# Antibody recognition of D-alanine--poly(phosphoribitol) ligase subunit 2

The target is bacterial D-alanine--poly(phosphoribitol) ligase subunit 2: MADLSAVITGFIRENFIAGRSDVSIDPDESLIESGIMDSTGVLELVEYLESTFDIKVEDEELVPENLETVNNIITFLRAKGVA

The starting antibody Fv, numbered sequentially along each chain: VH: QVQLQESGAELVRPGASVKLSCKASGYTYSIGEFNWVKQRPGQGLEWIGNIDLFLNKINYNQKFKDKATLTVDKSSNTAYIQLSSPTSEDSAVYYCTRRYGYYVYWGQGTTLTVSA VL: DIQLTQSPALMSASPGEKVTMTCSASSSVSSMYWYQQKPRSSPKPWIYLRPNLVSGVPARFSGSGSGTSYSLTISSMEAEDAATYYCQQFNSLPSTFGGGTKLELK

The two are predicted to dock like this:
């Protein structure tokens, strides 16, 4: 399986950055405050995570602390049992 | 499919506060945005403000900051707009909309009439 | 605030004509939403992000553009297309609408 950071960054680049290959994604920077993803894009992120990693995300887990940065997402996935 | 059901038409006297509602259904997750939009007869569309359910933030168009108060009851998935001290300028159709993902769902609109 | 200017404010077209209307933004936006509104009805979503037509929208409609200039095109006008069309941006708060283009059947 590919590195989690590479997989997550690849999804974000393809779906929220589209055509801006020079935009860097800092894994500790807020995806929302940086303008890369808006709060409504979180739904697409969650659907991707569920299908790609075969996990269930509960409604209560949809909070910025879990999903706002690439590193937050990685930590969240590991807590869900993804290596 | 997301559906929005807005409260019924209102006829109020000037100065009598009014609260309109919008109940959402048909979604998997509670996140997204509720938006409110005003349309006076024969006029265009004005965005009043929204509630962002992921960030838990309320944002207002400056024009409406002292007129409208937006709230949400998450347990019933219902958004509200309260209009303070209504005047004839506030007579309009008020639409509730919801951004869920990248799609924008619209309610049927609530007609508010402020009598003289 | 990002101002959206729709042109023309009013136009008419005969059945079969190609119709193009524009929505210009005062600063760059990444996407544009379009709505169709008929009298005594709520606006209907028509075109949204990832240049998609909303389900049920006829294939004769298309959206194009980027940056500050966006267009809605009807390849061949039909009577049912007579309506007012609005654009909207969500890139900056406050979200804003254009003033509308009223399309009449000639």
């Amino acid at each position: 399986m590919a590195d989690l950071s590479a997989v997550i960054t690849g999804f974000i680049r393809e779906n929220f950055i589209a055509g801006r290959s020079d935009v860097s994604i800092d894994p500790d920077e807020s995806l929302i405050e940086s303008g890369i993803m808006d709060s409504t894009g979180v739904l697409e992120l969650v659907e991707y995570l569920e299908s790609t990693f075969d996990i269930k995300v509960e409604d209560e887990e949809l909070v910025p602390e879990n999903l706002e940065t690439v590193n937050n997402i990685i930590t969240f996935l590991r807590a869900k049992g993804v290596a | 499919q997301v559906q929005l059901q807005e409260s019924g038409a209102e006829l109020v006297r000037p100065g009598a506060s009014v609260k309109l509602s919008c109940k959402a259904s048909g979604y998997t997750y509670s996140i997204g945005e509720f938006n409110w939009v005003k349309q006076r007869p024969g006029q265009g569309l004005e965005w009043i403000g929204n509630i962002d359910l992921f960030l838990n933030k309320i944002n207002y168009n400056q024009k409406f900051k002292d007129k409208a108060t937006l709230t949400v009851d998450k347990s019933s998935n219902t958004a509200y707009i309260q209009l303070s001290s209504p005047t004839s300028e506030d007579s309009a159709v008020y639409y509730c909309t919801r951004r869920y993902g990248y799609y924008v769902y619209w309610g049927q609109g609530t007609t508010l009439t402020v009598s003289a | 605030d990002i101002q959206l200017t729709q042109s023309p404010a009013l136009m008419s077209a005969s059945p079969g004509e190609k119709v193009t209307m524009t929505c210009s933004a005062s600063s760059s936006v990444s996407s544009m939403y379009w709505y169709q509104q008929k009298p005594r009805s709520s606006p209907k979503p028509w075109i949204y992000l990832r240049p998609n037509l909303v389900s049920g929208v006829p294939a004769r409609f298309s959206g194009s553009g980027s940056g500050t200039s966006y267009s809605l095109t009807i390849s061949s006008m039909e009577a049912e297309d007579a309506a007012t069309y609005y654009c909207q941006q969500f890139n900056s708060l406050p979200s804003t609408f254009g003033g509308g283009t009223k399309l009449e059947l000639k």

All structures and binding outcomes here are computational predictions, and none comes from an assay.

## 1. Heavy 52 and 54, light 50

Consider heavy Asp52→Glu, heavy Phe54→Tyr and light Arg50→Lys, which together greatly worsen predicted binding relative to the starting design. Heavy Phe54, in CDR-H2, rests against a hydrophobic patch of target Ile32, Val42, Leu62, Val63, Pro64 and Leu67. Tyrosine keeps most of this but loses Leu67, perhaps because its hydroxyl suits the nonpolar surface poorly. Heavy position 52 grazes target Ser39 either way, and light position 50 loses a faint contact with target Asn15. No mutation can be blamed alone, and the starting design remains the current lead.

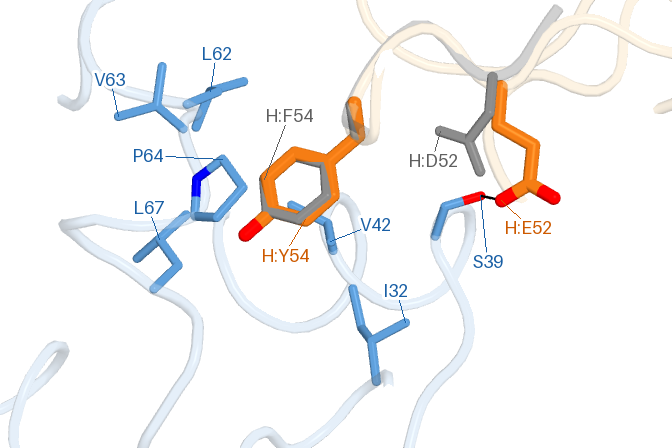
Heavy Phe54→Tyr and Asp52→Glu near target Ile32, Ser39, Val42 and Leu67, with old side chains gray, new ones orange and target residues blue. In every panel, a dashed line is a polar contact in that particular model; the text goes by what most predictions agree on, which may be fewer bonds.

## 2. Heavy 29, 52 and 100

Heavy Tyr29→Met, Asp52→His and Tyr100→Asn, applied to the current lead, yield a much looser predicted binder. In CDR-H1, heavy Tyr29 lies against target Leu43, Val46, Asp59 and Leu62 while hydrogen bonding to Glu50 and the Val57 backbone. Methionine cannot donate those bonds. The ring of heavy Tyr100, which meets target Leu43, also goes. The variant has no reliable pose, so the cause is uncertain.

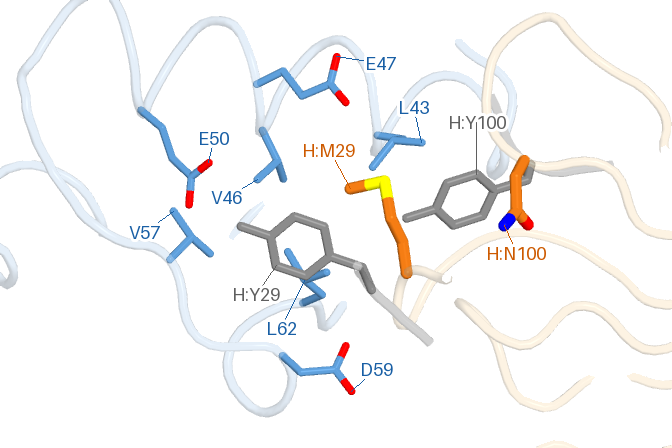
Heavy Tyr29→Met and Tyr100→Asn, overlaid on the current lead's pose near target Leu43, Glu50 and Val57.

## 3. Heavy 54

Computationally, the binder carrying heavy Phe54→Ser binds far less favorably than the current lead. No dependable pose emerges. Serine is too small and polar to cover the target patch around Ile32, Val42 and Leu62, and this lone mutation suggests that the ring is a principal anchor.

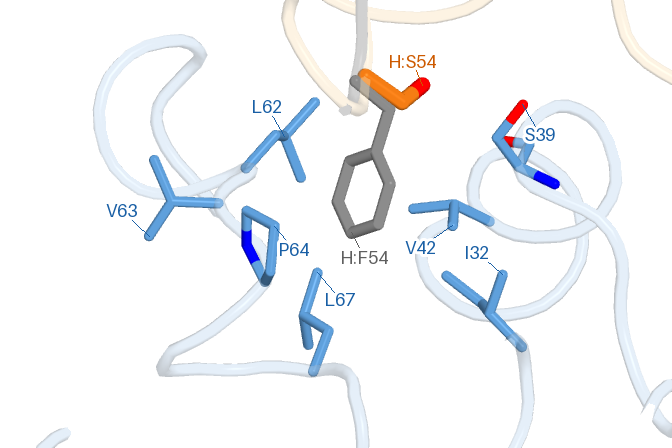
Heavy Phe54→Ser, overlaid on the current lead's pose among target Ile32, Val42, Leu62 and Pro64.

## 4. Heavy 29, 52 and 102

Consider heavy Tyr29→Leu, Asp52→Thr and Tyr102→Ile, which sharply weaken predicted binding. Leucine, like methionine, offers no hydrogen bond to target Glu50 or Val57, and isoleucine replaces a CDR-H3 ring that leans on target Glu44. The variant cannot be placed with confidence, leaving each mutation's share unknown.

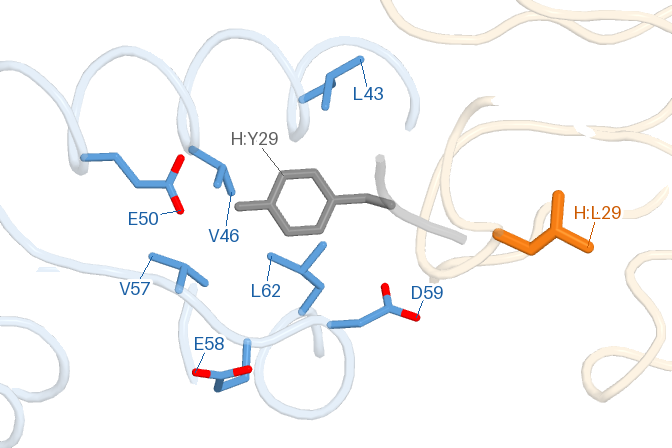
Heavy Tyr29→Leu, overlaid on the current lead's pose beside target Val46, Glu50 and Val57.

## 5. Heavy 100

Heavy Tyr100→Gly yields a binder predicted to be about equivalent to the current lead. The tyrosine's packing against target Leu43 dwindles to a graze, so this CDR-H3 ring appears dispensable. The current lead keeps its tyrosine.

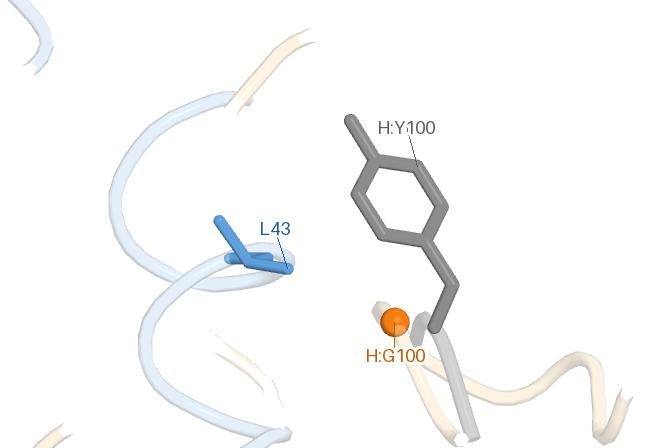
Heavy Tyr100→Gly beside target Leu43.

## 6. Heavy 55

In the calculations, the binder carrying heavy Leu55→Gln binds comparably to the current lead. Leucine sits against target Ile32, whereas glutamine only brushes Ile32, Glu33, Ser39 and Glu68. This CDR-H2 position probably lies at the rim of the hydrophobic patch, where a polar group is tolerated. Leucine stays.

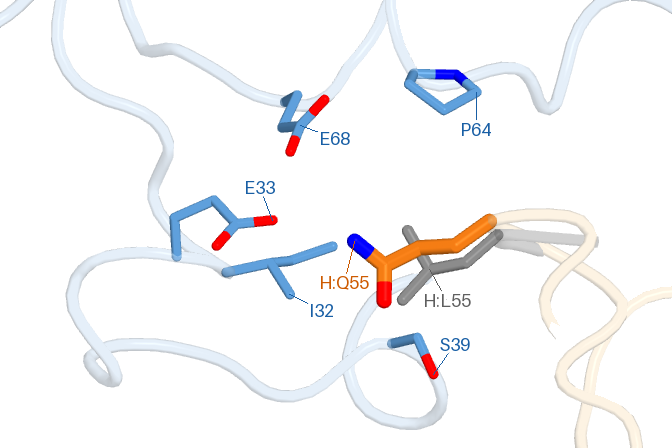
Heavy Leu55→Gln near target Ile32, Glu33, Ser39 and Glu68.

## 7. Heavy 30 and 99

Consider heavy Ser30→Phe and Arg99→Ser, which greatly worsen modelled binding. Heavy Ser30 hydrogen bonds to target Asp59 through both side chain and backbone. Heavy Arg99, in CDR-H3, forms a salt bridge with target loop residue Asp38, and both packs against and hydrogen bonds to Thr40. Phenylalanine lacks the hydroxyl, and serine lacks arginine's charge and reach. Either loss could matter, but there is no trustworthy pose to inspect.

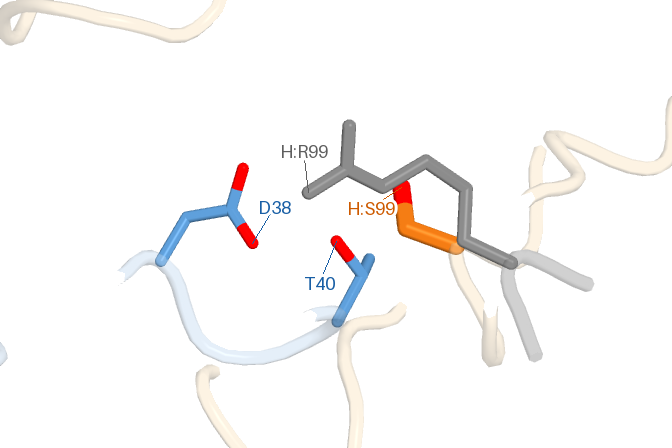
Heavy Arg99→Ser beside target Asp38 and Thr40.

## 8. Heavy 29, 101 and 102

Heavy Tyr29→Arg, Gly101→Ser and Tyr102→Arg yield a binder expected to match the current lead. Heavy Arg29 forms salt bridges with target Glu50 and Asp59 and keeps the bond to the Val57 backbone, while heavy Arg102 pairs with target Glu44. However, backbone hydrogen bonds disappear between heavy position 101 and target Thr40, and between heavy Ser30 and target Asp59. Gains and losses may cancel, and nothing is carried forward.

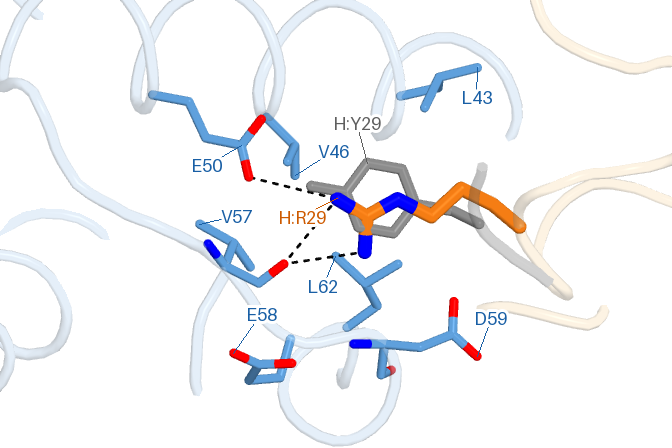
Heavy Tyr29→Arg near target Glu50, Val57 and Asp59.

## 9. Heavy 99

Computationally, the binder carrying heavy Arg99→Glu binds less favorably than the current lead. The salt bridge to target Asp38 and hydrogen bond to Thr40 vanish, leaving only a slight touch on Thr40. Heavy Glu33 also now lies close to target Asp38, like charge against like. This acidic loop seems to call for a positive partner.

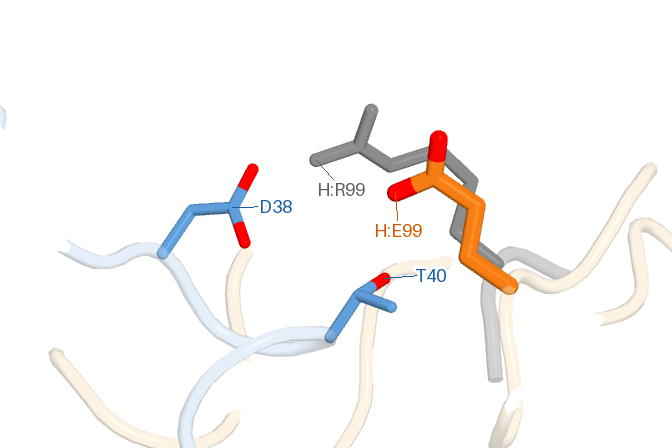
Heavy Arg99→Glu beside target Asp38 and Thr40.

## 10. Heavy 100

Consider heavy Tyr100→Ile, which severely weakens predicted binding. Isoleucine makes only marginal contact with target Leu43, but the same is true of the tolerated glycine, so the contacts do not explain the result. One possibility is that a β-branched side chain disturbs the shape of CDR-H3.

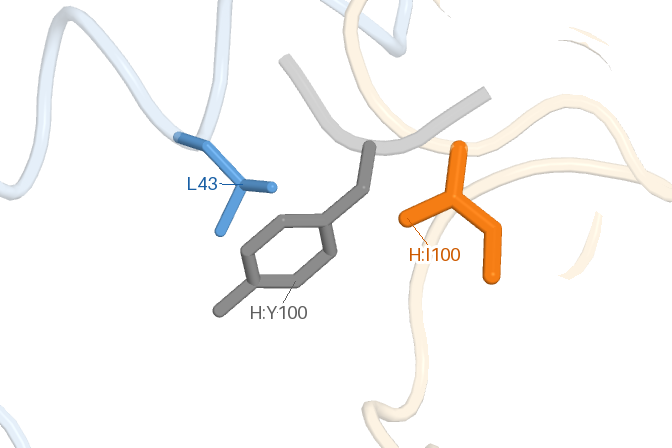
Heavy Tyr100→Ile beside target Leu43.

## 11. Heavy 29 and 30

Heavy Tyr29→Arg and Ser30→Pro yield a tighter predicted binder than the current lead. Arginine gives up packing on target Leu43 and Val46 but forms salt bridges with Glu50 and Asp59, retaining the Val57 backbone bond and Leu62 contact. It also approaches the like-charged target Lys56. Proline exchanges serine's hydrogen bonds for packing against target Asp59 and Leu62, and heavy Tyr27 gains a hydrogen bond to that aspartate.

Proline may stiffen CDR-H1 in a shape that suits arginine, although their contributions are not separated. Both pass into the new lead.

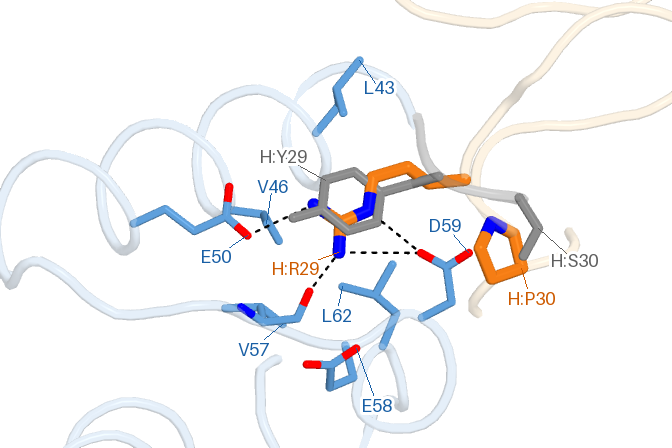
Heavy Tyr29→Arg and Ser30→Pro near target Glu50, Val57, Asp59 and Leu62.

## 12. Heavy 27, 29 and 100

In the calculations, the binder carrying heavy Tyr27→Gly, Arg29→Lys and Tyr100→Phe compares unfavorably with the current lead. Glycine loses the hydrogen bond to target Asp59, while phenylalanine preserves packing on target Leu43. Lysine lies against target Leu43 and Leu62, still near Lys56, but makes none of arginine's salt bridges or its backbone bond. Charge alone may be insufficient without the broad guanidinium group, though the accompanying mutations cloud that inference.

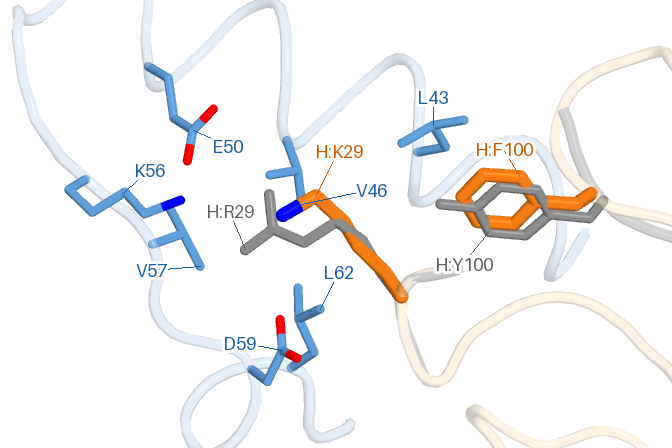
Heavy Arg29→Lys and Tyr100→Phe near target Leu43, Glu50, Lys56 and Asp59.

## 13. Heavy 33

Consider heavy Glu33→Gln, which improves predicted binding. In CDR-H1, glutamate hydrogen bonds to target Ser39, whereas glutamine packs against Thr40. The two side chains are nearly the same size, so a likely benefit is the removal of negative charge near target Asp38. This variant becomes the current lead.

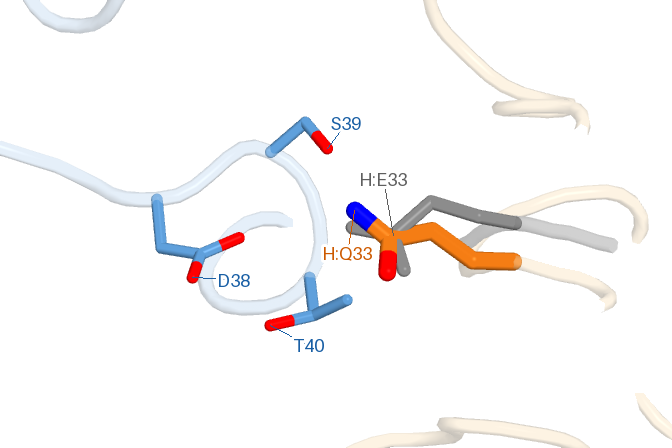
Heavy Glu33→Gln near target Asp38, Ser39 and Thr40.

## 14. Heavy 30 and 54

Heavy Pro30→Phe and Phe54→Tyr yield a looser modelled binder than the current lead. Phenylalanine at heavy position 30 finds no stable contact, forfeiting proline's packing on target Asp59 and Leu62. Heavy Tyr54 again misses target Leu67. Either change could account for the decline.

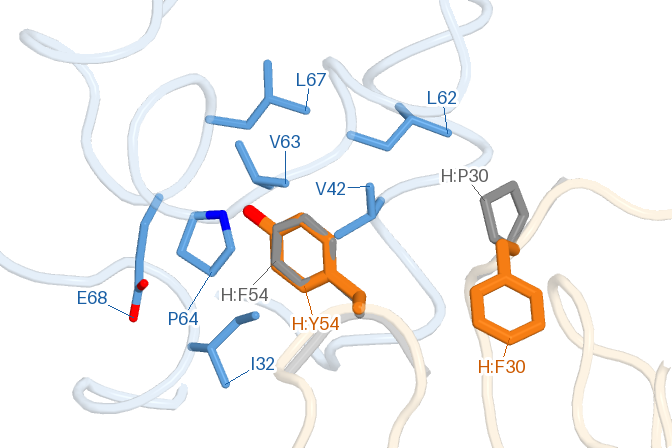
Heavy Phe54→Tyr and Pro30→Phe near target Ile32, Leu62, Pro64 and Leu67.

## 15. Heavy 27, light 54 and 91

Computationally, the binder carrying heavy Tyr27→Phe, light Val54→Ile and light Asn91→Ser binds more favorably than the current lead. The contacts do not explain why. Heavy position 27 loses its hydrogen bond to target Asp59, heavy Pro30 loses contact with target Leu62, and neither light residue, in CDR-L2 and CDR-L3 respectively, steadily touches the target before or after. The effect may be indirect, and all three mutations are carried forward.

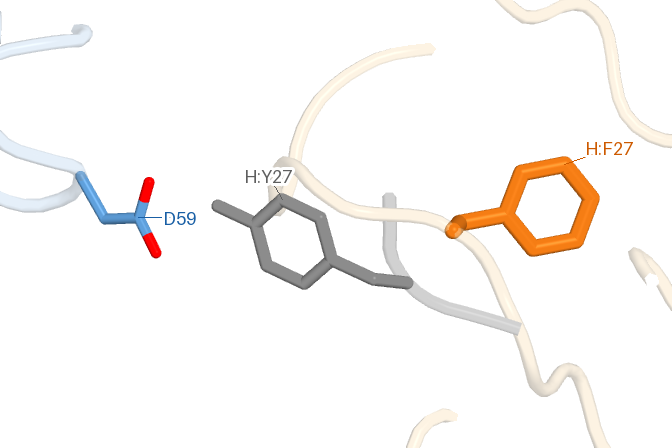
Heavy Tyr27→Phe beside target Asp59.

## 16. Heavy 30 and 33, light 51

Consider heavy Pro30→Ser, heavy Gln33→Glu and light Pro51→Ser, which greatly worsen predicted binding. Heavy Ser30 recovers its hydrogen bonds to target Asp59, but heavy Arg29 loses its salt bridge to that residue. Heavy Glu33 keeps the packing on target Thr40 without the Ser39 hydrogen bond that glutamine makes in the current lead. Light position 51 has no lasting target contact either way.

New packing of heavy Arg29 on target Leu43 and heavy Phe54 on target Ser39 evidently does not compensate. The result fits the earlier preference for neutral glutamine and hints that proline helps position arginine, without isolating either effect.

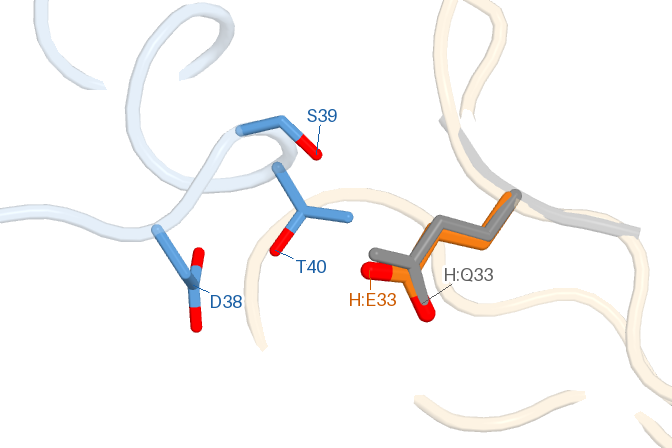
Heavy Gln33→Glu near target Asp38, Ser39 and Thr40.

## 17. Heavy 99

Heavy Arg99→His yields a far looser predicted binder than the current lead. Histidine still rests against target Thr40 but loses the hydrogen bond to it and the salt bridge to Asp38. The backbone bond from heavy Gly101 to target Thr40 also goes. Shorter and mostly uncharged, histidine apparently cannot sustain this polar network.

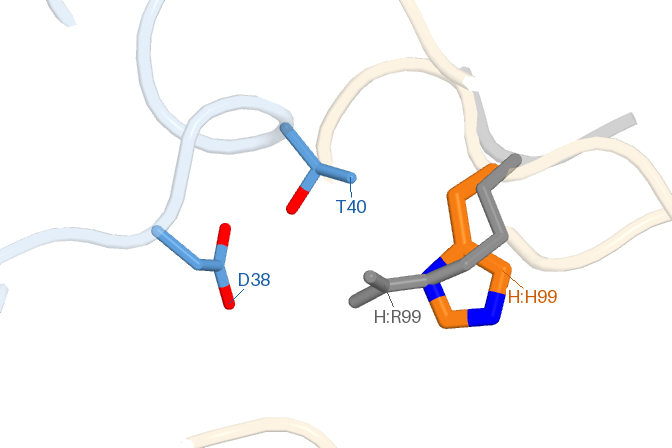
Heavy Arg99→His beside target Asp38 and Thr40.

## 18. Heavy 29 and 54, light 50

In the calculations, the binder carrying heavy Arg29→Trp, heavy Phe54→His and light Arg50→Leu binds much less favorably than the current lead. Tryptophan cannot form salt bridges with target Glu50 and Asp59, and histidine brings polarity to the hydrophobic patch. Leucine cannot supply the hydrogen bond that light Arg50 makes to the target Asn15 backbone in the current lead. With no credible pose, these explanations remain tentative.

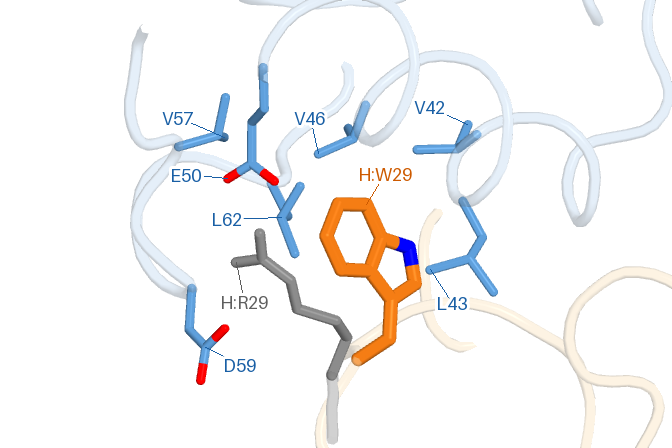
Heavy Arg29→Trp, overlaid on the current lead's pose near target Glu50, Val57, Asp59 and Leu62.

## The final design and the target's preferences

The best design is variant 15, which carries heavy Tyr27→Phe, Tyr29→Arg, Ser30→Pro and Glu33→Gln, with light Val54→Ile and Asn91→Ser. It is predicted to bind far better than the starting design, through a confidently modelled interface.

Its sequence is: VH: QVQLQESGAELVRPGASVKLSCKASGFTRPIGQFNWVKQRPGQGLEWIGNIDLFLNKINYNQKFKDKATLTVDKSSNTAYIQLSSPTSEDSAVYYCTRRYGYYVYWGQGTTLTVSA VL: DIQLTQSPALMSASPGEKVTMTCSASSSVSSMYWYQQKPRSSPKPWIYLRPNLISGVPARFSGSGSGTSYSLTISSMEAEDAATYYCQQFSSLPSTFGGGTKLELK

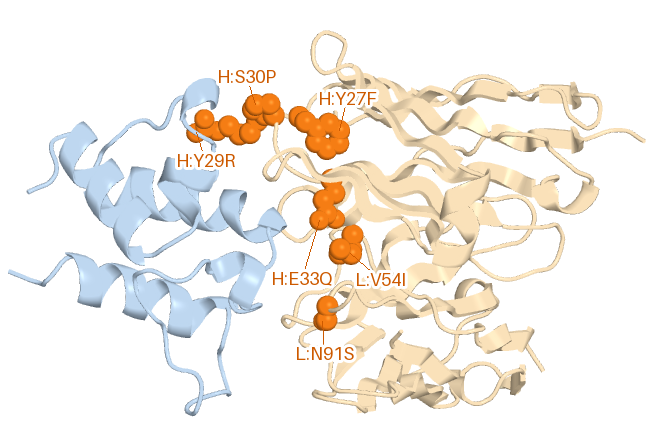
The final complex, with the target pale blue, the binder pale orange and side chains that differ from the start shown as orange spheres.

The predictions favor a hydrophobic center flanked by arginines, supplied almost entirely by the heavy chain. Phenylalanine at heavy position 54 covers the target patch from Ile32 to Leu67, while heavy Ile31, never varied, meets target Val42, Leu43 and Leu62. On one flank, heavy Arg99 engages target Asp38 and Thr40, with neutral Gln33 nearby and the Gly101 backbone bonded to the same threonine. On the other, heavy Arg29, favored together with Pro30, bridges target Glu50 and Asp59 and bonds to the Val57 backbone.

Heavy position 55 tolerates glutamine, and heavy position 100 tolerates glycine but not isoleucine. The predictions argue most clearly against a small polar residue at heavy position 54, against acidic side chains near target Asp38, and against replacing heavy Arg99. More tentatively, since these appear only in combinations, they disfavor tyrosine or histidine at heavy position 54, phenylalanine at heavy position 30, and side chains at heavy position 29 that fail to bond with target Glu50 and Val57.